# Shaping a minibinder for a Crp/Fnr family regulator

The target, a Crp/Fnr family transcriptional regulator from Jatrophihabitans: MPGEKSRLVSELADYATFADCSKSDITALVDAGGRFTLPAGWPLVQEGIPADACYVLTEGTALVFSQREQIAEIGAGDLVGETTLLGGGQRTATVTSSSRVAGLRVENDALKPVLDKHPKLAEAFRAVYDAHQR

The starting binder, a helical protein of 81 residues: DELEDLEEYLQRWKKVVKYVIKKGDRDLLEQTIDDLRALVRYAEREIEENEDDEEKVKFLERLKRTTEELIEKLEEALKKL

The site combines strand residues, including the target's Phe36, Thr37 and Leu38, with loops bearing its Pro39, Trp42, Pro43, Gln46, Ile49 and Pro50. Its Arg68, Arg100 and Arg105 add positive charge.

All structures here are computed, so read every effect on binding as a prediction, not a measurement. Each round makes substitutions in the best binder so far, the parent sequence. Residues belong to the binder unless marked as the target's.

## Contacts around the target's Ile49 and Trp42

Round 1. Do threonine in place of Asp5, lysine in place of Tyr19 and phenylalanine in place of Leu28 reduce predicted affinity?

Prediction: Yes, sharply. In the parent, Asp5 hydrogen-bonds to target Thr37, Tyr19 rests on target Ile49 and Pro50, and Leu28 lies against target Gly48. The variant has no reliable placement, so its contacts cannot be compared.

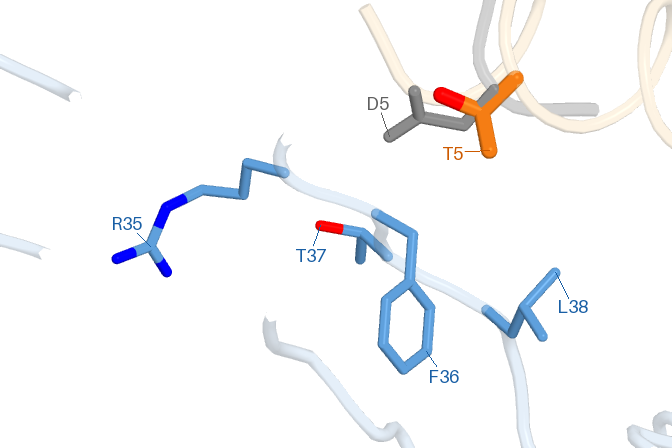
Threonine in place of Asp5 by target Phe36 and Thr37, with the old side chain gray, the new one orange and target residues blue. Each close-up shows one of several predicted models, with close polar atoms joined by dashes; the description keeps to bonds found in a majority of the models.

Round 2. Does glutamine in place of Tyr19, with glutamate in place of both Leu28 and Gln31, enhance modelled affinity?

Prediction: No, it is greatly diminished. No convincing complex forms. Gln31 only grazes target Arg68 in the parent, so the likelier cost is putting polar groups where Tyr19 and Leu28 cover nonpolar surface.

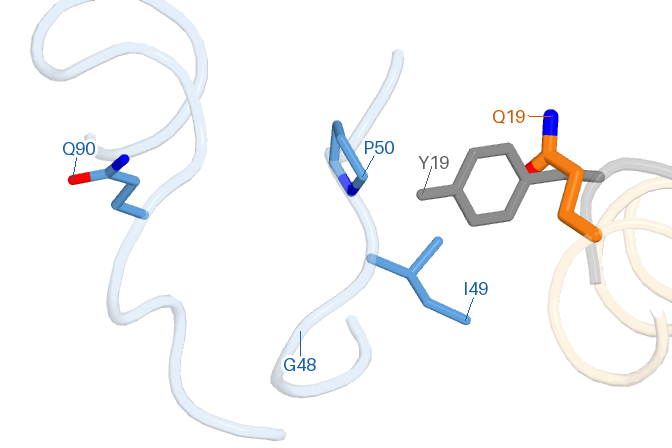
Glutamine in place of Tyr19, with target Ile49 and Pro50.

Round 3. Do glutamine in place of Leu6, proline in place of Ala38 and isoleucine in place of Leu39 make a stronger predicted binder?

Prediction: Yes, much stronger, and this becomes the parent sequence. Like their predecessors, Gln6 packs against target Pro39 and Trp42, and Ile39 against that tryptophan. Pro38 brushes target Gly41 and Trp42, where alanine had no lasting contact.

Leu28 now reaches target Ile49, while Arg12 trades a backbone hydrogen bond with target Leu44 for packing against the like-charged target Arg105. The helices may sit better, but no single substitution can be credited.

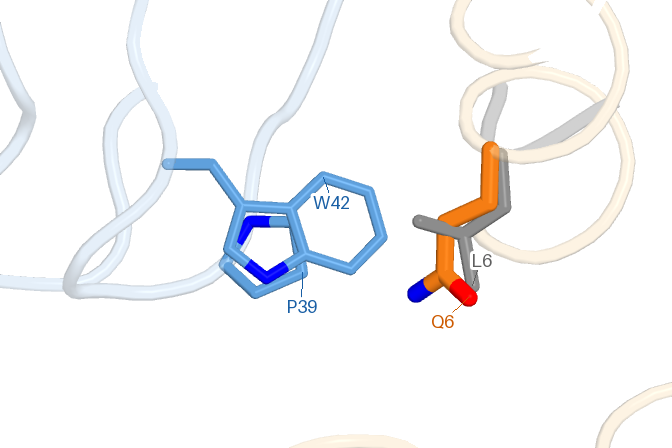
Glutamine in place of Leu6, with target Pro39 and Trp42.

Round 4. Do threonine in place of Asp5, phenylalanine in place of Gln6 and valine in place of Thr32 lower computed affinity?

Prediction: Yes, greatly. Phe6 keeps glutamine's partners, and position 32 remains peripheral. Thr5 bonds to the backbone of target Arg35, replacing aspartate's hydrogen bonds to target Thr37, and Glu2 loses its salt bridge with target Arg100. New polar contacts from Arg12 and Lys15 apparently cannot compensate.

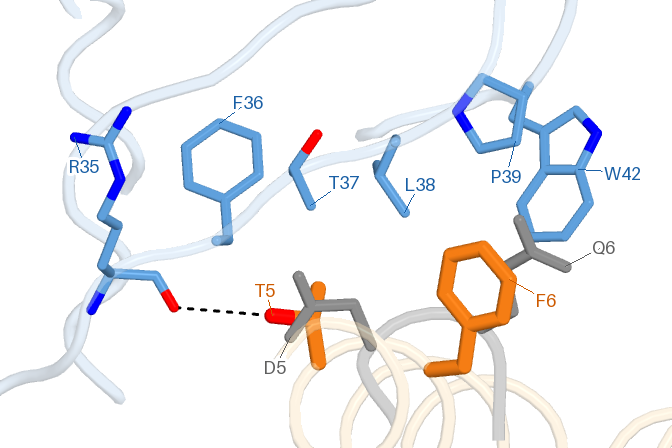
Threonine in place of Asp5 and phenylalanine in place of Gln6, along target Arg35 to Pro39 and Trp42.

Round 5. Is predicted affinity enhanced by glycine in place of Arg12, alanine in place of Tyr19 and lysine in place of Ile39?

Prediction: No, it falls steeply. The variant finds no dependable position. Plausibly, the small residues give up packing on target Arg105, Ile49 and Pro50, while lysine brings charge to the hydrophobic contact with target Trp42.

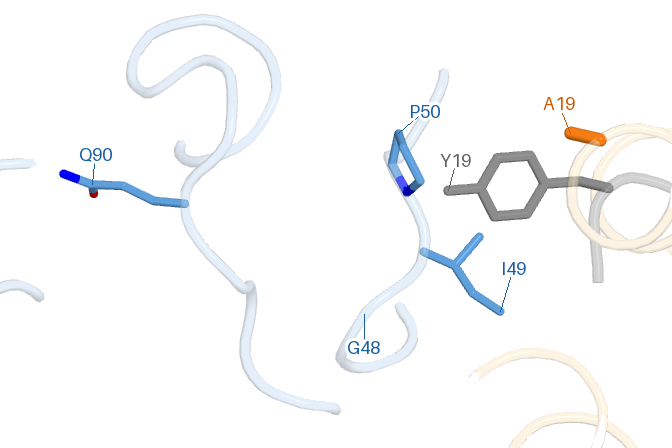
Alanine in place of Tyr19, with target Ile49 and Pro50.

## The second helix and the polar margins

Round 6. Is the binder modelled as stronger with aspartate in place of Leu28, tryptophan in place of Asp35 and glutamate in place of Leu63?

Prediction: No, far weaker. Asp28 abandons leucine's contacts with target Gly48 and Ile49. Trp35 meets target Gln46 and Thr94 instead of Pro43, and Gln31 loses its hydrogen bond to the backbone of target Glu47. Glu63 still touches target Trp42, though a carboxylate probably suits that ring poorly.

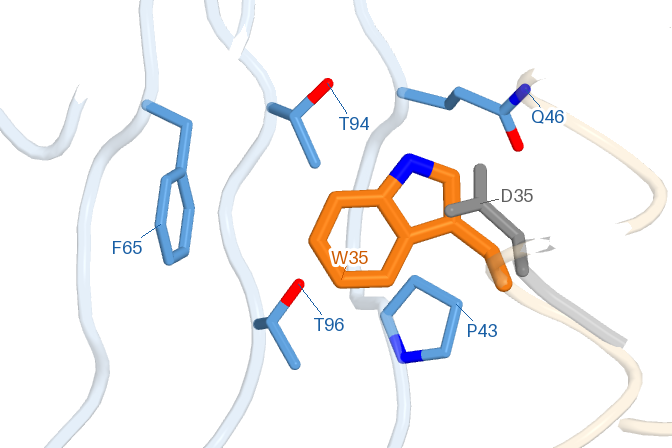
Tryptophan in place of Asp35, with target Pro43, Gln46 and Thr94.

Round 7. Does arginine in place of both Glu2 and Gln31, with valine in place of Ile39, reduce expected affinity?

Prediction: Yes, substantially. Val39 stays on target Trp42. Arg2 forfeits the salt bridge to target Arg100, although Asp1 takes it over. Arg31 keeps the bond to target Glu47 but crowds target Arg68, suggesting a cost from repulsion.

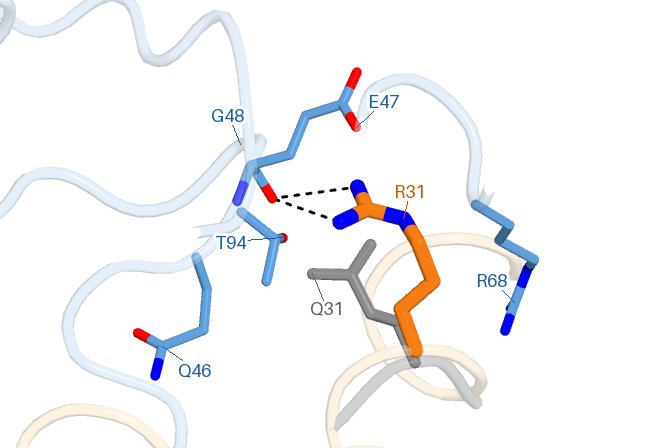
Arginine in place of Gln31, with target Glu47 and Arg68.

Round 8. Do leucine in place of both Glu2 and Val16 and histidine in place of Gln31 enhance computed affinity?

Prediction: No, it is much diminished. Leu2 packs on target Thr37 but cannot form glutamate's salt bridge. Leu16 only skims target Ile49, where the smaller valine seems to fit better. His31 hydrogen-bonds to target Arg68 instead of Glu47.

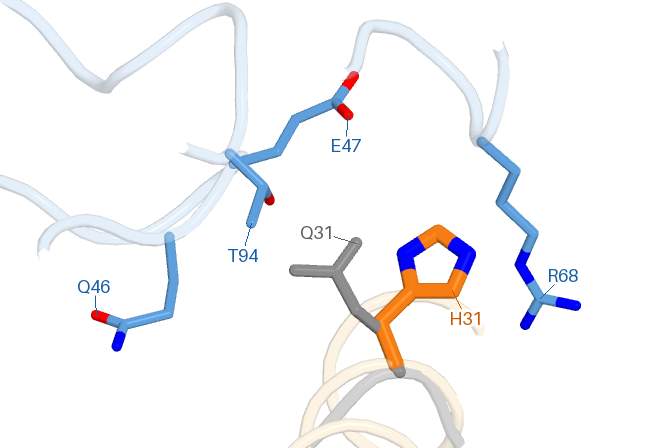
Histidine in place of Gln31, with target Glu47 and Arg68.

## The aromatic side chains and their neighbours

Round 9. Do glutamine in place of Glu2, histidine in place of Tyr19 and threonine in place of Tyr42 strengthen predicted binding?

Prediction: No, it is far weaker. Gln2 lacks the charge to pair with target Arg100, His19 leaves target Ile49 and Pro50, and Thr42 loses tyrosine's packing on target Pro39 and Trp42. Val16 also slips off target Ile49. Smaller side chains seem unable to cover these patches.

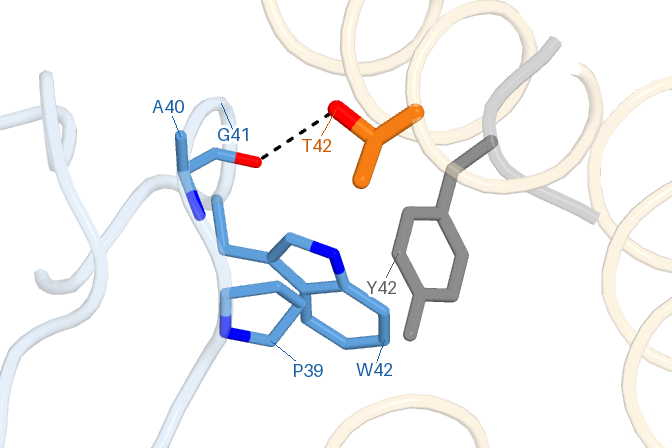
Threonine in place of Tyr42, with target Pro39 to Trp42.

Round 10. Does modelled affinity drop with alanine in place of Glu2, lysine in place of Tyr9 and phenylalanine in place of Leu63?

Prediction: Yes, severely. No trustworthy pose emerges. The parent's Tyr9 packs on target Leu38 and Trp42 and hydrogen-bonds to the backbone of target Pro43, a dual role lysine is unlikely to fill. Glu2's salt bridge and Leu63's fit against target Trp42 are also at stake.

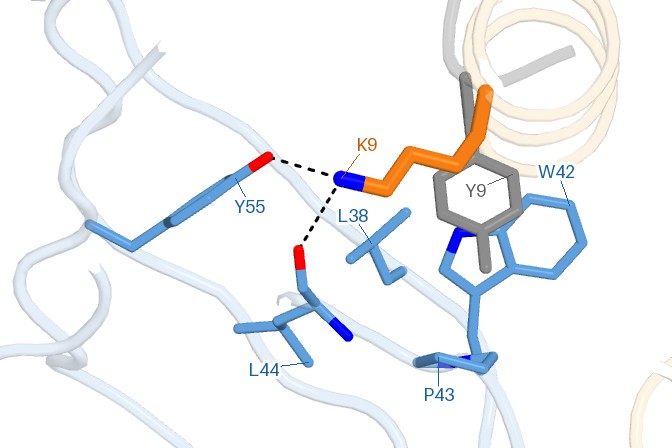
Lysine in place of Tyr9, with target Leu38, Trp42 and Pro43.

Round 11. Do aspartate in place of Tyr9, proline in place of Lys23 and glutamate in place of Pro38 enhance expected affinity?

Prediction: No, it is heavily diminished. The binder cannot be placed with confidence. Aspartate offers no ring to target Trp42. Lys23 and Pro38 make little or no target contact, but proline at 23 may distort the first helix.

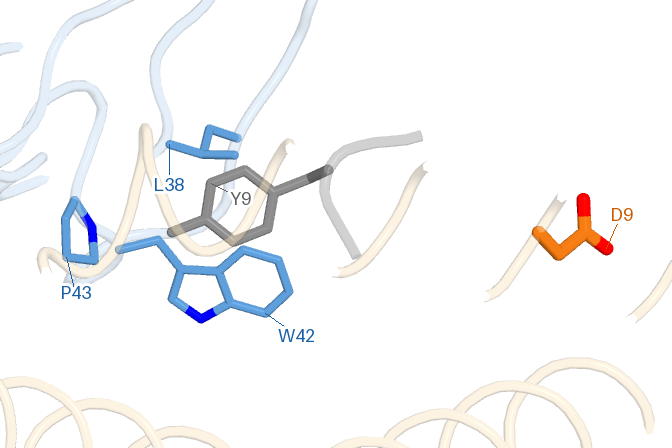
Aspartate in place of Tyr9, overlaid on the parent's pose by target Leu38, Trp42 and Pro43.

Round 12. Do lysine in place of Arg12, arginine in place of Gln31 and threonine in place of Ile39 give a stronger computed binder?

Prediction: No, a weaker one. Lys12 leaves target Arg105 to bond with the backbone of target Pro43 and Leu44. Thr39 stays on target Trp42, but Leu63 loses that contact. Arg31 again approaches target Arg68, so thinner packing and repulsion may both contribute.

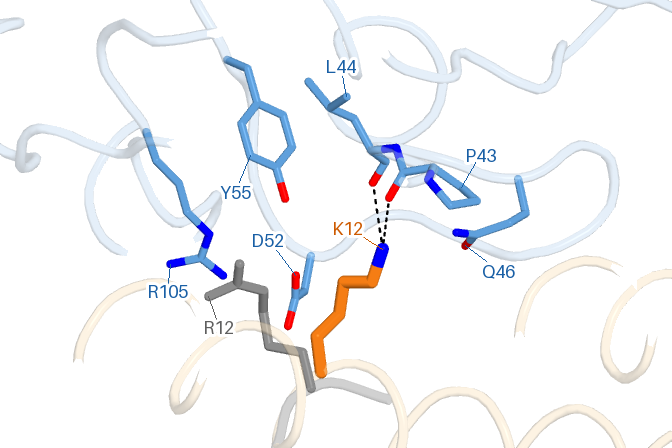
Lysine in place of Arg12, with target Pro43, Leu44 and Arg105.

Round 13. Do methionine in place of Leu28, phenylalanine in place of Asp35 and histidine in place of Tyr42 reduce predicted affinity?

Prediction: Yes, considerably. His42 retains tyrosine's partners, but Met28 loosens leucine's hold on target Gly48 and Ile49. Phe35 adds contacts with target Gln46 and Thr94 while Gln31 loses its backbone bond. As in round 6, a ring at 35 may displace its neighbours.

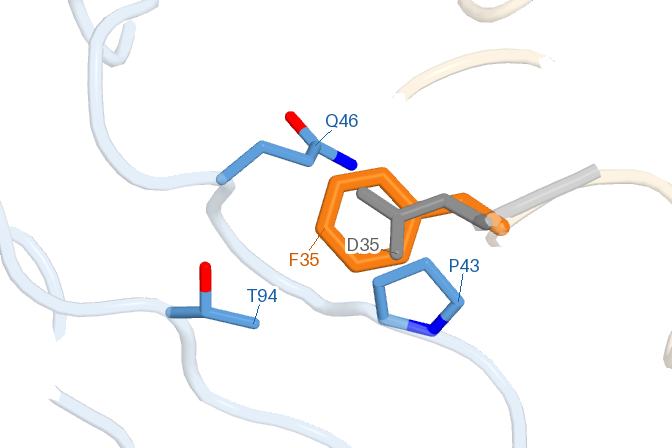
Phenylalanine in place of Asp35, with target Pro43, Gln46 and Thr94.

Round 14. Is modelled affinity enhanced with histidine in place of Tyr9, serine in place of Arg12 and tryptophan in place of Tyr19?

Prediction: No, it is much lower. Both new rings preserve the tyrosines' contacts, while Ser12 scarcely reaches target Arg105. The contacts alone do not explain so large a loss.

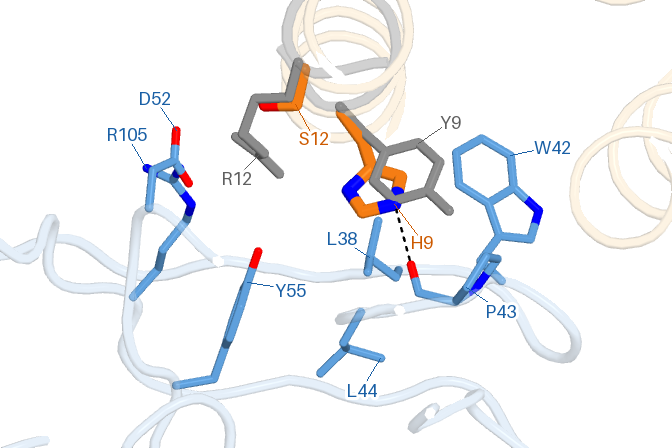
Histidine in place of Tyr9 and serine in place of Arg12, with target Trp42, Pro43 and Arg105.

## Around the target's Pro43 and Gln46

Round 15. Do glutamine in place of Glu2, leucine in place of Tyr9 and tyrosine in place of Trp13 make a stronger predicted binder?

Prediction: No, a far weaker one, without a settled pose. Gln2 removes the charge facing target Arg100, Leu9 cannot supply tyrosine's hydrogen bond, and Tyr13 shrinks the ring facing target Gln46. Any of these could matter.

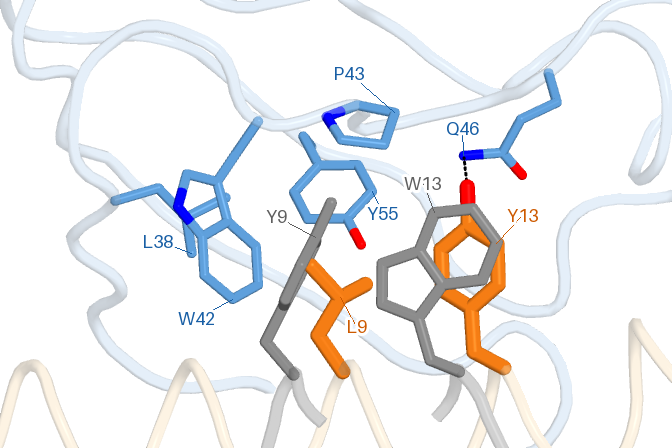
Leucine in place of Tyr9 and tyrosine in place of Trp13, with target Trp42, Pro43 and Gln46.

Round 16. Do glycine in place of Trp13, proline in place of Val16 and tyrosine in place of Leu28 lower computed affinity?

Prediction: Yes, drastically. The docking becomes uncertain. All three original residues pack on the loop from target Gln46 to Ile49, and glycine and proline probably also destabilize the first helix.

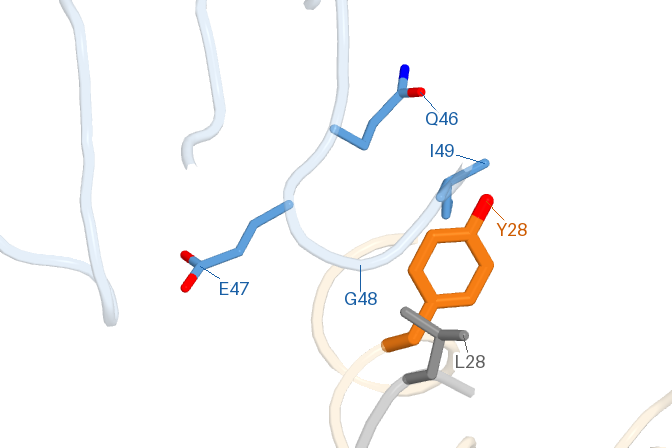
Tyrosine in place of Leu28, overlaid on the parent's pose by target Gln46 to Ile49.

Round 17. Do methionine in place of Trp13, lysine in place of Asp27 and aspartate in place of Gln31 enhance predicted affinity?

Prediction: Yes, it is enhanced, and this becomes the parent sequence. Met13 touches target Gln46 more lightly than tryptophan, and Lys27 just reaches target Arg68, where aspartate had no stable contact. Asp31 exchanges the bond to target Glu47 for a salt bridge with target Arg68, which Asp35 joins. This charge pairing is a plausible cause, though no variant isolates it.

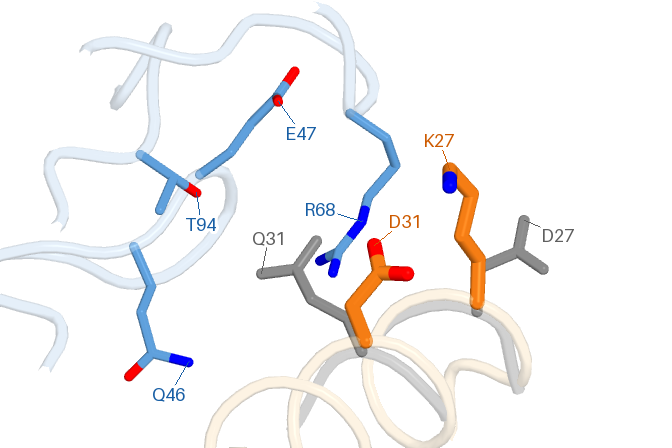
Aspartate in place of Gln31 and lysine in place of Asp27, with target Glu47 and Arg68.

Round 18. Is the binder expected to be stronger with phenylalanine in place of Tyr9, valine in place of Lys27 and alanine in place of Pro38?

Prediction: No, far weaker. No credible arrangement is found. Lys27 and Pro38 only brush the target, which casts suspicion on losing the Tyr9 hydroxyl that bonds to target Pro43. Pro38 might also matter by shaping its helix.

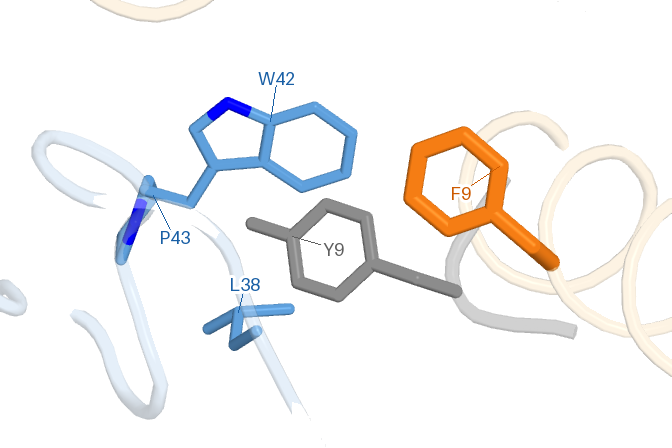
Phenylalanine in place of Tyr9, overlaid on the parent's pose by target Leu38, Trp42 and Pro43.

## What the target asks of a binder

The best design comes from round 17 and carries Gln6, Met13, Lys27, Asp31, Pro38 and Ile39. It has a confidently modelled interface and is predicted to bind far better than the start.

Its sequence: DELEDQEEYLQRMKKVVKYVIKKGDRKLLEDTIDDLRPIVRYAEREIEENEDDEEKVKFLERLKRTTEELIEKLEEALKKL

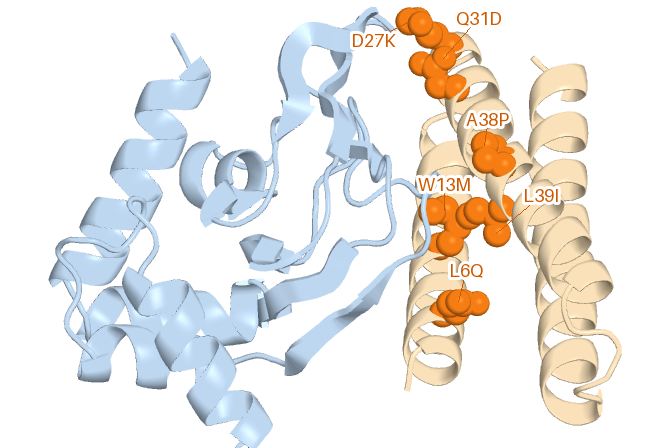
The final complex, with the target pale blue, the binder pale orange and side chains that differ from the start as orange spheres.

Because substitutions always come in groups, each preference is an inference. The predictions favor surrounding target Trp42 with Gln6, Tyr9, Ile39, Tyr42 and Leu63, with Tyr9 offering both a ring and a hydrogen bond. They favor covering target Ile49 with the hydrophobic Val16, Tyr19, Val20 and Leu28.

At the margins, they favor Asp5 bonding to target Thr37, a long side chain at 12 against target Arg105, and acids facing the other arginines: Glu2 for target Arg100, and Asp31 and Asp35 for target Arg68. They disfavor charged or undersized residues on the hydrophobic patches, arginine at 2 or 31, bulky rings at 35, and glycine or proline within the first helix.